A binder for this site on the lysozyme inhibitor LprI-like N-terminal domain-containing protein, from an unclassified Dyella, had a mixed surface to match. The target's helices offered nonpolar side chains to bury, but among them lay arginines, glutamates and amides, which are costly to cover without a polar partner.

Target sequence: MDARRSEKATVTPRESAPQERPRITAFIAIAAGLTTERAAQDGRLNTTYKALLGKLQGEAKDDLVIAERARLDFHNKSDSLESALYGDGRVADLEVTQNEVFRLCERANTLERYLSIANDL

Starting 69-residue minibinder: MSLLSYIKSFVSPLEKYSSKTGSSVAKVLVSPLKKVEEEAEEDGDDEDDVIRRLLVIIIRFFFYVIFRR

Folding the sequences together gives this model.
């Protein structure tokens, strides 16, 4: 996202009621939807991870634990980097949160594929 | 195509998808999309960066919900 247009002339009077502005209402609704979806995908990731742990033994199980630790570390560092890149502000926060949700979903999908493979063995 | 025209062209498909599928995530996106449309109509702003970014967030989220497997 290009933030070059974030600086605006502010000579116009402020709107009086933030809660009644369509823009503020949209922020709240989108944030709620993203937060709900983040929790759902995190839950799916963890449930799938636990199922996969139950299917694996020995070195394969150890490798899964190591991979998930690295994935979590990458996830958290990606959030930090994106917060810096997108900058401050409500829209930037939504953009970073959305990327977080997509990242969790992709990982959960990958773990489900691994689980499918493990179940076929 | 103007930003407002693009917003209007997306409202009907989103509403239809939400109604037909019962998707809870698509359903919750209808209200913020209509609020973004209302903001764009009320303001003579030419291509407000915030409105455009919100629209992109909504569209990305909608297609994500459809394809999140």
């Amino acid at each position: 996202m290009d933030a070059r247009r974030s600086e605006k002339a502010t000579v116009t009077p402020r709107e009086s009621a933030p809660q009644e502005r369509p823009r503020i209402t949209a922020f709240i609704a989108i944030a709620a939807g993203l937060t709900t979806e983040r929790a759902a995908q995190d839950g799916r990731l963890n449930t799938t991870y636990k199922a996969l742990l139950g299917k694996l033994q020995g070195e394969a199980k150890d490798d899964l634990v190591i991979a998930e630790r690295a994935r979590l570390d990458f996830h958290n560092k990606s959030d930090s980097l994106e917060s810096a890149l997108y900058g401050d502000g409500r829209v930037a926060d939504l953009e970073v949160t959305q990327n977080e949700v997509f990242r969790l979903c992709e990982r959960a999908n990958t773990l489900e594929r691994y689980l499918s493979i493990a179940n076929d063995l | 195509m103007s930003l407002l025209s693009y917003i209007k062209s997306f409202v009907s498909p989103l509403e239809k998808y939400s109604s037909k599928t019962g998707s809870s995530v698509a359903k919750v996106l209808v209200s913020p999309l209509k609020k973004v449309e209302e903001e764009a109509e009320e303001d003579g702003d030419d291509e407000d960066d915030v409105i455009r970014r919100l629209l992109v967030i909504i569209i990305r989220f909608f297609f994500y919900v459809i394809f999140r497997r």

All structures and outcomes here came from computer predictions of the interface, not from measurements. Changed residues are always the binder's, and the partners they touched are the target's.

## Variant 1

Glu39 to Met, Glu42 to Gln and Leu54 to Asp were tried together. Glu39 had formed salt bridges with the target's Arg21 and Arg23, Glu42 had grazed Pro22, and Leu54 had rested on Val91.

This was a far poorer predicted binder, with no reliable pose. Losing the bridges and placing a charge against a valine were both plausible causes.

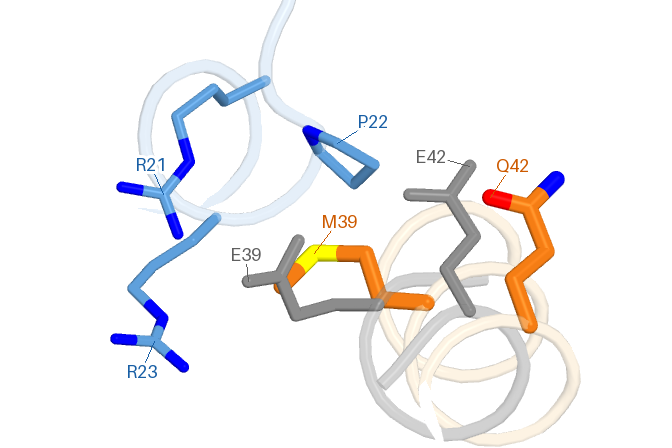
Glu39 to Met and Glu42 to Gln, overlaid on the earlier pose near Arg21, Pro22 and Arg23, with old side chains gray, new ones orange and target residues blue. Only one of the repeated predictions is pictured each time, with dashes for its possible hydrogen bonds; a bond that most other predictions lack is treated as absent in the text.

## Variant 2

Lys35 to Leu, Leu54 to Met and Arg68 to Leu altered contacts with, respectively, Pro22 and Thr25, Val91, and Glu37 (a salt bridge).

The set was expected to enhance affinity and became the working design. Leu35 added Ala26, Met54 lay against Ala26 and Phe27, and Leu68 made a backbone hydrogen bond with Asn109. The binder's Arg69 took over the Glu37 bridge, so the design probably gained nonpolar packing while keeping that charge paired.

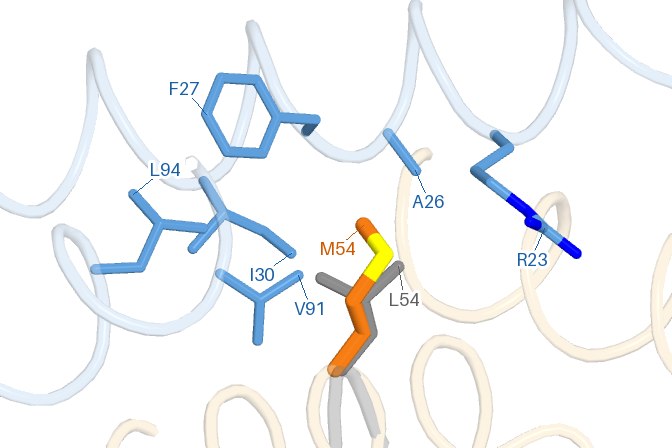
Leu54 to Met beside target Ala26, Phe27 and Val91.

## Variant 3

Next came Asp48 to Trp, Ile57 to Ser and Leu68 to Trp. Asp48 had paired with Arg23, Ile57 had contacted Leu94, Glu95 and Gln98, and Leu68 had bonded to Asn109.

A much weaker binder was expected, and no dependable pose emerged. Serine was probably too small to replace isoleucine's packing, though either tryptophan could also have interfered.

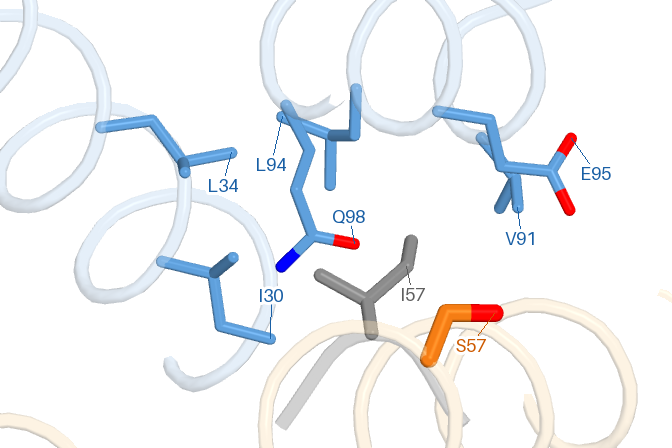
Ile57 to Ser, overlaid on the earlier pose near target Leu94, Glu95 and Gln98.

## Variant 4

This variant combined Leu35 to Lys, Arg60 to Tyr and Arg69 to Met. Leu35 had covered Pro22, Thr25 and Ala26. Arg60 had hydrogen-bonded to Gln98 and Asn99 while leaning on Phe102, and Arg69 had bridged to Glu37.

The changes were expected to hurt badly, leaving the pose uncertain. Lys35 had been workable in the starting design, which made the lost arginines likelier culprits.

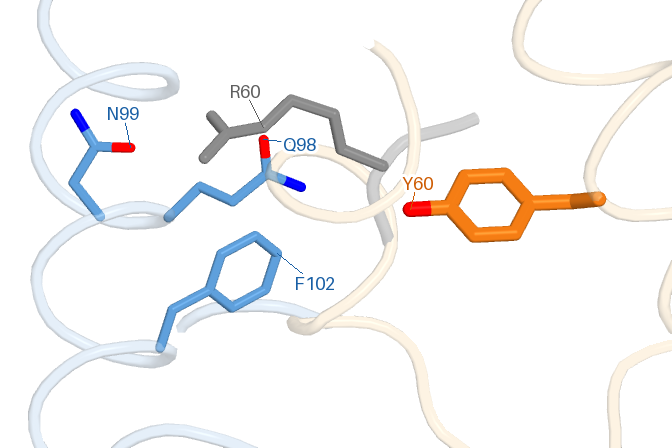
Arg60 to Tyr, overlaid on the earlier pose near target Gln98, Asn99 and Phe102.

## Variant 5

Leu35 to Ile and Met54 to Ala acted on either side of the target's Ala26, and Leu68 to Tyr replaced Asn109's partner.

The result was a poorer predicted binder. Ile35 kept leucine's partners, but Ala54 scarcely reached Phe27 and Tyr68 only brushed Cys105 and Asn109, suggesting lost contact at those two positions.

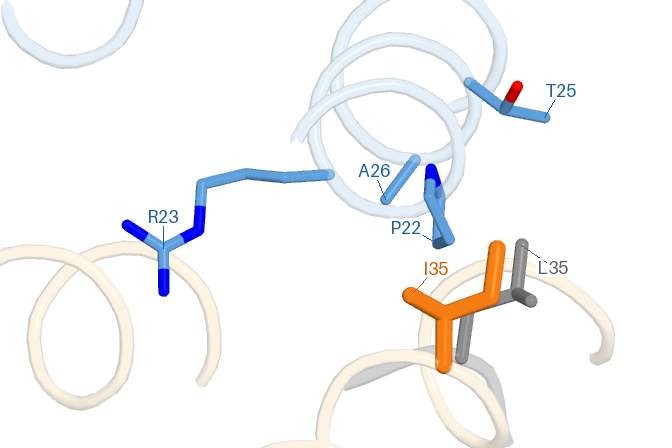
Leu35 to Ile beside target Pro22, Thr25 and Ala26.

## Variant 6

Leu35 to Thr shortened the side chain on Pro22, Thr25 and Ala26, while Asp43 to Asn neutralized one that had skimmed Arg23.

Predicted affinity was about unchanged, and the working design stayed. Thr35 still reached Pro22 and Ala26, apparently enough, and Asn43 remained peripheral.

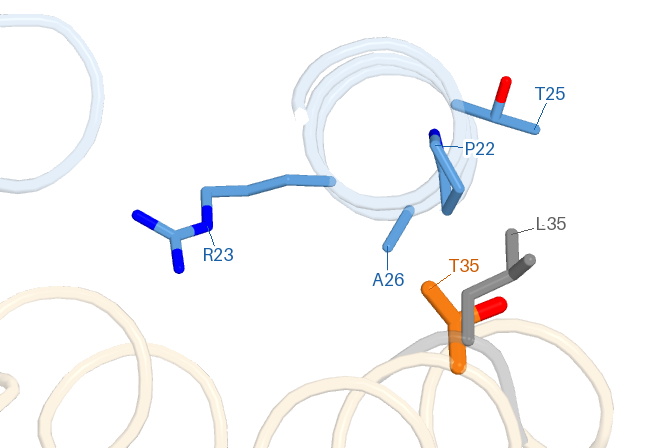
Leu35 to Thr beside target Pro22, Thr25 and Ala26.

## Variant 7

The changes were Glu38 to Phe, Arg53 to Lys and Tyr64 to Leu. Glu38 had grazed Pro22, Arg53 had lain on Val91 and bridged to Glu95, and Tyr64 had hydrogen-bonded to Glu37 while touching Phe102 and Cys105.

They were expected to reduce affinity sharply. Phe38 found no steady partner. Lys53 and Leu64 kept their packing but lost the salt bridge and hydrogen bond, perhaps leaving both target glutamates less well paired.

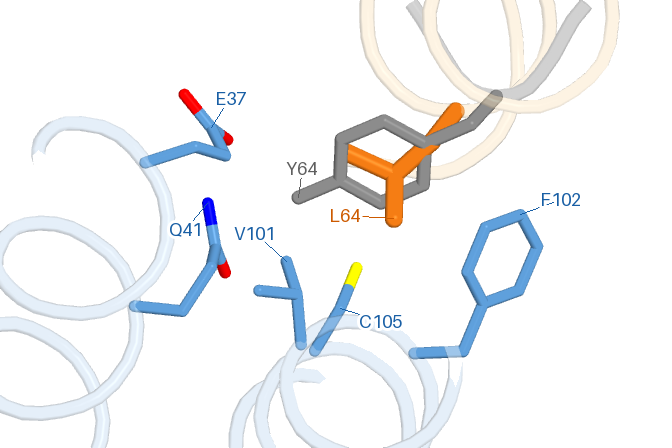
Tyr64 to Leu among target Glu37, Val101, Phe102 and Cys105.

## Variant 8

Val50 to Ala, Ile58 to Val and Phe61 to Trp resized residues that had touched, respectively, Arg23, Ile30, and the stretch of Gly33, Leu34 and Glu37.

This was neither a better nor a poorer predicted binder, and was not kept. Ala50 made little contact, Val58 stayed on Ile30, and Trp61 covered Ile30, Gly33 and Leu34. The larger ring may have offset the trimming.

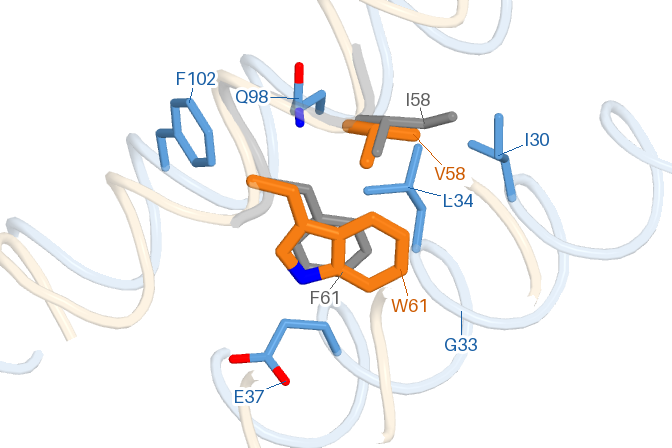
Phe61 to Trp and Ile58 to Val near target Ile30, Gly33 and Leu34.

## Variant 9

Glu39 to Lys and Val50 to Ile changed two partners of Arg23, and Arg53 to Tyr changed the residue on Val91 and Glu95.

Binding was expected to be far weaker. Lys39 put a positive charge near Arg23, Ile50 hardly touched it, and Tyr53 retained only Val91. Repulsion and lost salt bridges were the likely reasons.

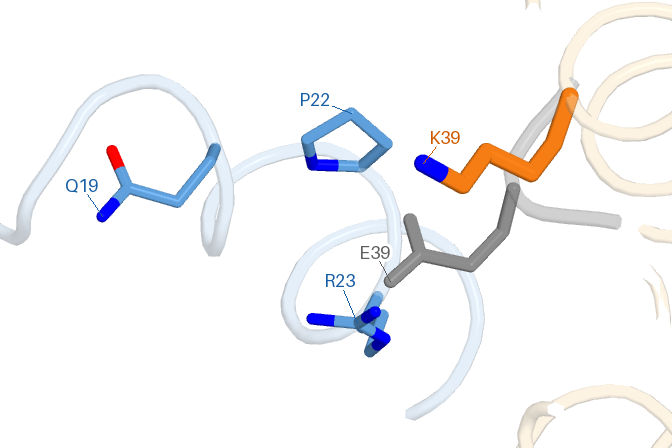
Glu39 to Lys beside target Pro22 and Arg23.

## Variant 10

Val36 to Ala, Glu38 to Tyr and Glu42 to Asp involved residues only lightly touching Ala26, Pro22 and Gln19, respectively.

The trio was expected to hurt. None held a steady contact, and elsewhere the binder's Asp48 and Val50 let go of Arg23. A small shift in pose may have been responsible.

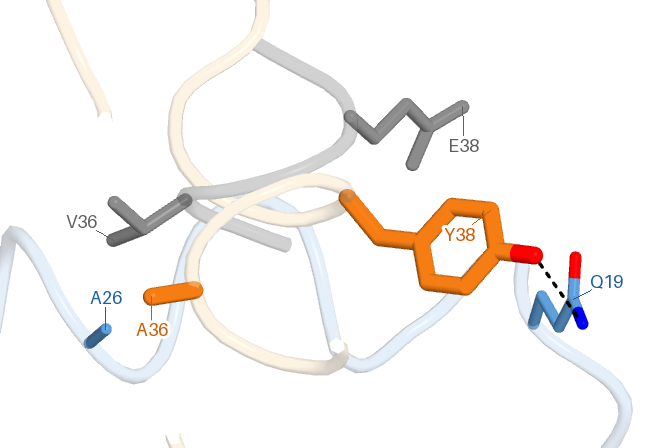
Glu38 to Tyr and Val36 to Ala near target Gln19 and Ala26, with the old binder overlaid on the new pose.

## Variant 11

Arg53 to Leu, Arg60 to Gly and Arg69 to Glu replaced the partners of Glu95, of Gln98 and Asn99, and of Glu37.

Predicted affinity fell steeply, and no trustworthy pose remained. Glu69 could have repelled the target's Glu37, while glycine offered no side chain and may have loosened the helix.

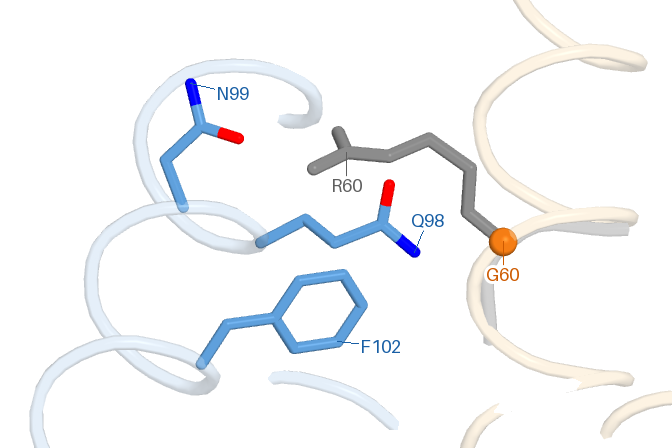
Arg60 to Gly, overlaid on the earlier pose near target Gln98, Asn99 and Phe102.

## Variant 12

Ile51 to Arg, Met54 to Val and Tyr64 to Trp followed. Ile51 had brushed Arg23, Met54 had spanned Ala26 and Phe27, and Tyr64 had hydrogen-bonded to Glu37.

A much poorer predicted binder resulted. Arg51 had no stable contact and Val54 kept only Phe27. Trp64 touched more of the target, including Gln41, but lacked the hydrogen bond, for which bulk was perhaps no substitute.

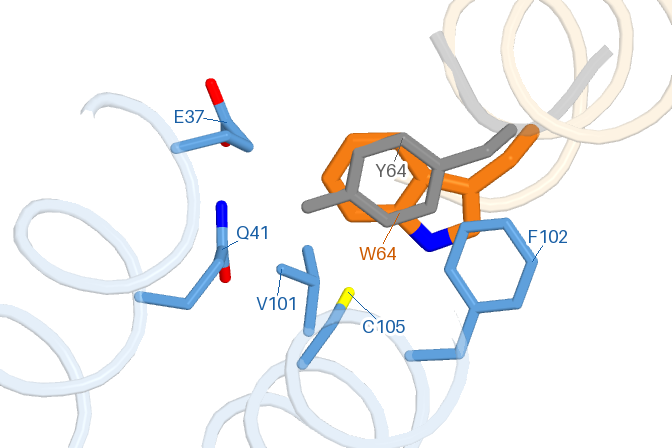
Tyr64 to Trp among target Glu37, Gln41 and Phe102.

## Variant 13

Leu35 to Ala and Met54 to Ile altered the packing around Ala26, and Arg60 to Leu replaced the partner of Gln98, Asn99 and Phe102.

These changes were expected to reduce affinity. Ala35 kept only Pro22, Ile54 only Phe27, and Leu60 only Phe102. Uncovering Ala26 and losing the hydrogen bonds could both have contributed.

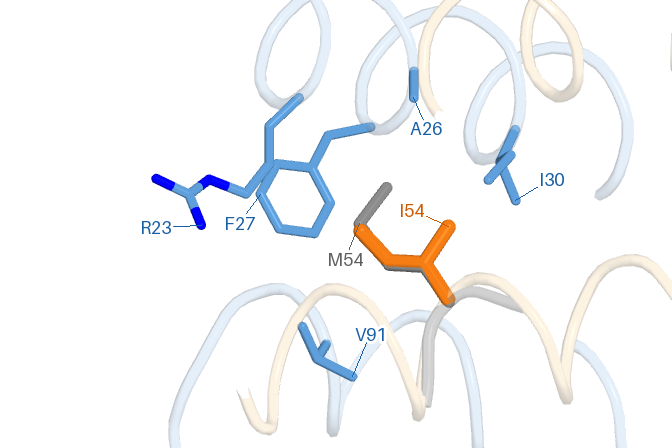
Met54 to Ile near target Ala26 and Phe27.

## Variant 14

Glu39 to Lys, Arg53 to Thr and Ile57 to Lys affected the salt bridges with Arg23 and Glu95 and the packing on Leu94.

The variant was expected to be a far weaker binder and had no convincing pose. Besides removing both bridges, it probably forced a charge against Leu94.

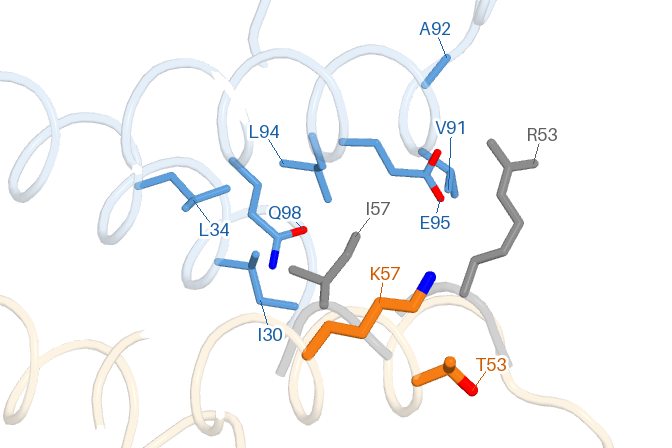
Ile57 to Lys and Arg53 to Thr near target Val91, Leu94 and Glu95.

## Variant 15

Pro32 to Ile, Glu39 to Asp and Val65 to Met were combined. Pro32 had sat on Ala26, Ala29 and Ile30, Glu39 had bridged to Arg23, and Val65 had lacked a steady partner.

This was a better predicted binder and became the working design. Ile32 kept proline's contacts, and Met65 held none steadily. Asp39 bridged to both Arg21 and Arg23 and hydrogen-bonded to the Arg23 backbone. The shorter acid may have fitted better, though removing a helix proline could also have mattered.

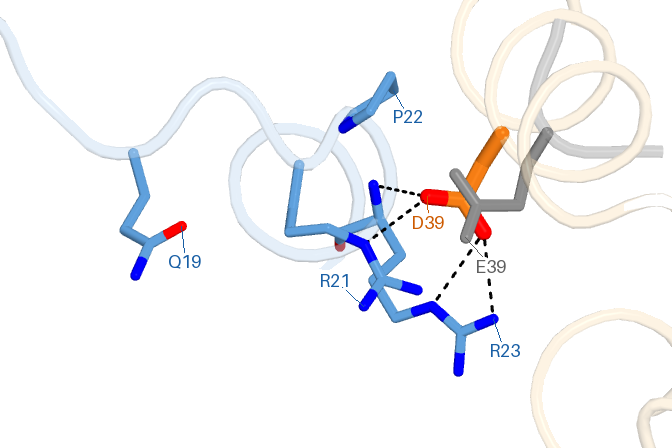
Glu39 to Asp beside target Arg21, Pro22 and Arg23.

## Variant 16

Lys16 to Glu changed a residue with no steady target contact. Leu68 to Pro replaced one that by then touched Phe102 and Cys105 as well as bonding to Asn109.

The pair was expected to help and was carried forward. Neither new residue held onto the target, but the binder's Phe61 gained Ile30 and Gly33, and its Met65 reached Glu37. Any benefit seemed indirect, and the contacts did not reveal its source.

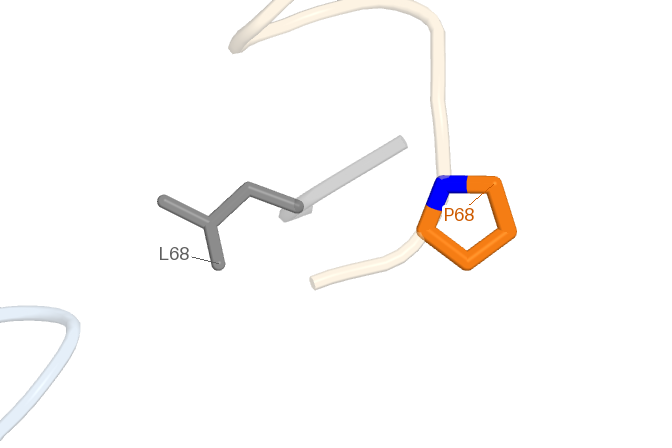
Leu68 to Pro, with the old binder overlaid on the new pose and no target residue near enough to draw.

## Variant 17

Val50 to Glu replaced a residue resting on Val91, and Ile59 to Val one without a lasting contact.

The changes were expected to reduce affinity greatly. Val59 stayed out of contact, while Glu50 formed salt bridges with Arg23 and Arg90. However, the binder's Asp39 and Asp43 both lost Arg21, and Asp39 lost its hydrogen bond. The new acid may have disrupted a better existing network.

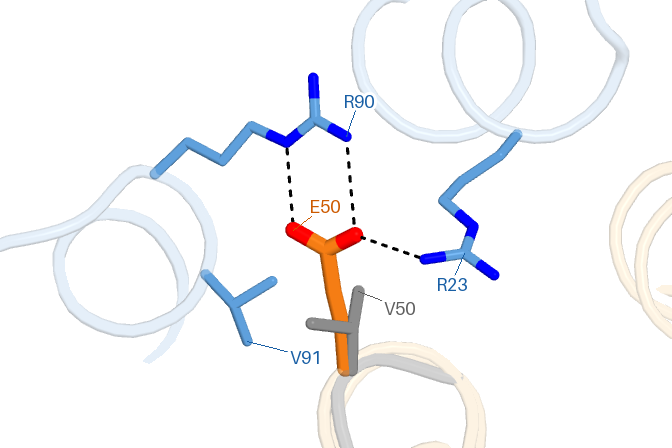
Val50 to Glu among target Arg23, Arg90 and Val91.

## What the predictions favored

Variant 16 was the best overall, a far better predicted binder than the start, with a confidently modelled interface.

Final sequence: MSLLSYIKSFVSPLEEYSSKTGSSVAKVLVSILKLVEEDAEEDGDDEDDVIRRMLVIIIRFFFYMIFPR

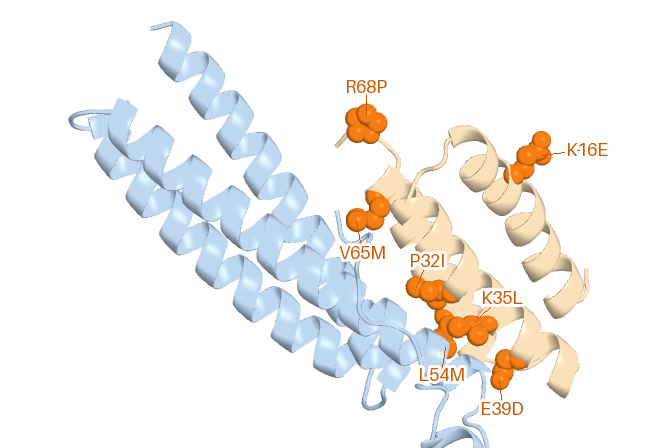
The final complex, with the target pale blue, the binder pale orange and side chains that differ from the start as orange spheres.

Because changes came in groups, individual preferences remained inferences. The predictions favored nonpolar binder residues at 32, 35, 54, 57, 58 and 61, covering the target from Pro22 to Leu34 and at Leu94. Methionine looked best at 54, whereas 35 tolerated threonine and 61 tryptophan.

Around that core, they favored binder acids at 39, 43 and 48 for the target's Arg21 and Arg23, especially Asp39. They also favored Arg53 for Glu95, Arg60 for Gln98 and Asn99, and Tyr64 and Arg69 for Glu37.

They argued against lysine at 39, charges at 50, 54 or 57, short side chains at 54 or 57, and trading those polar partners for nonpolar bulk.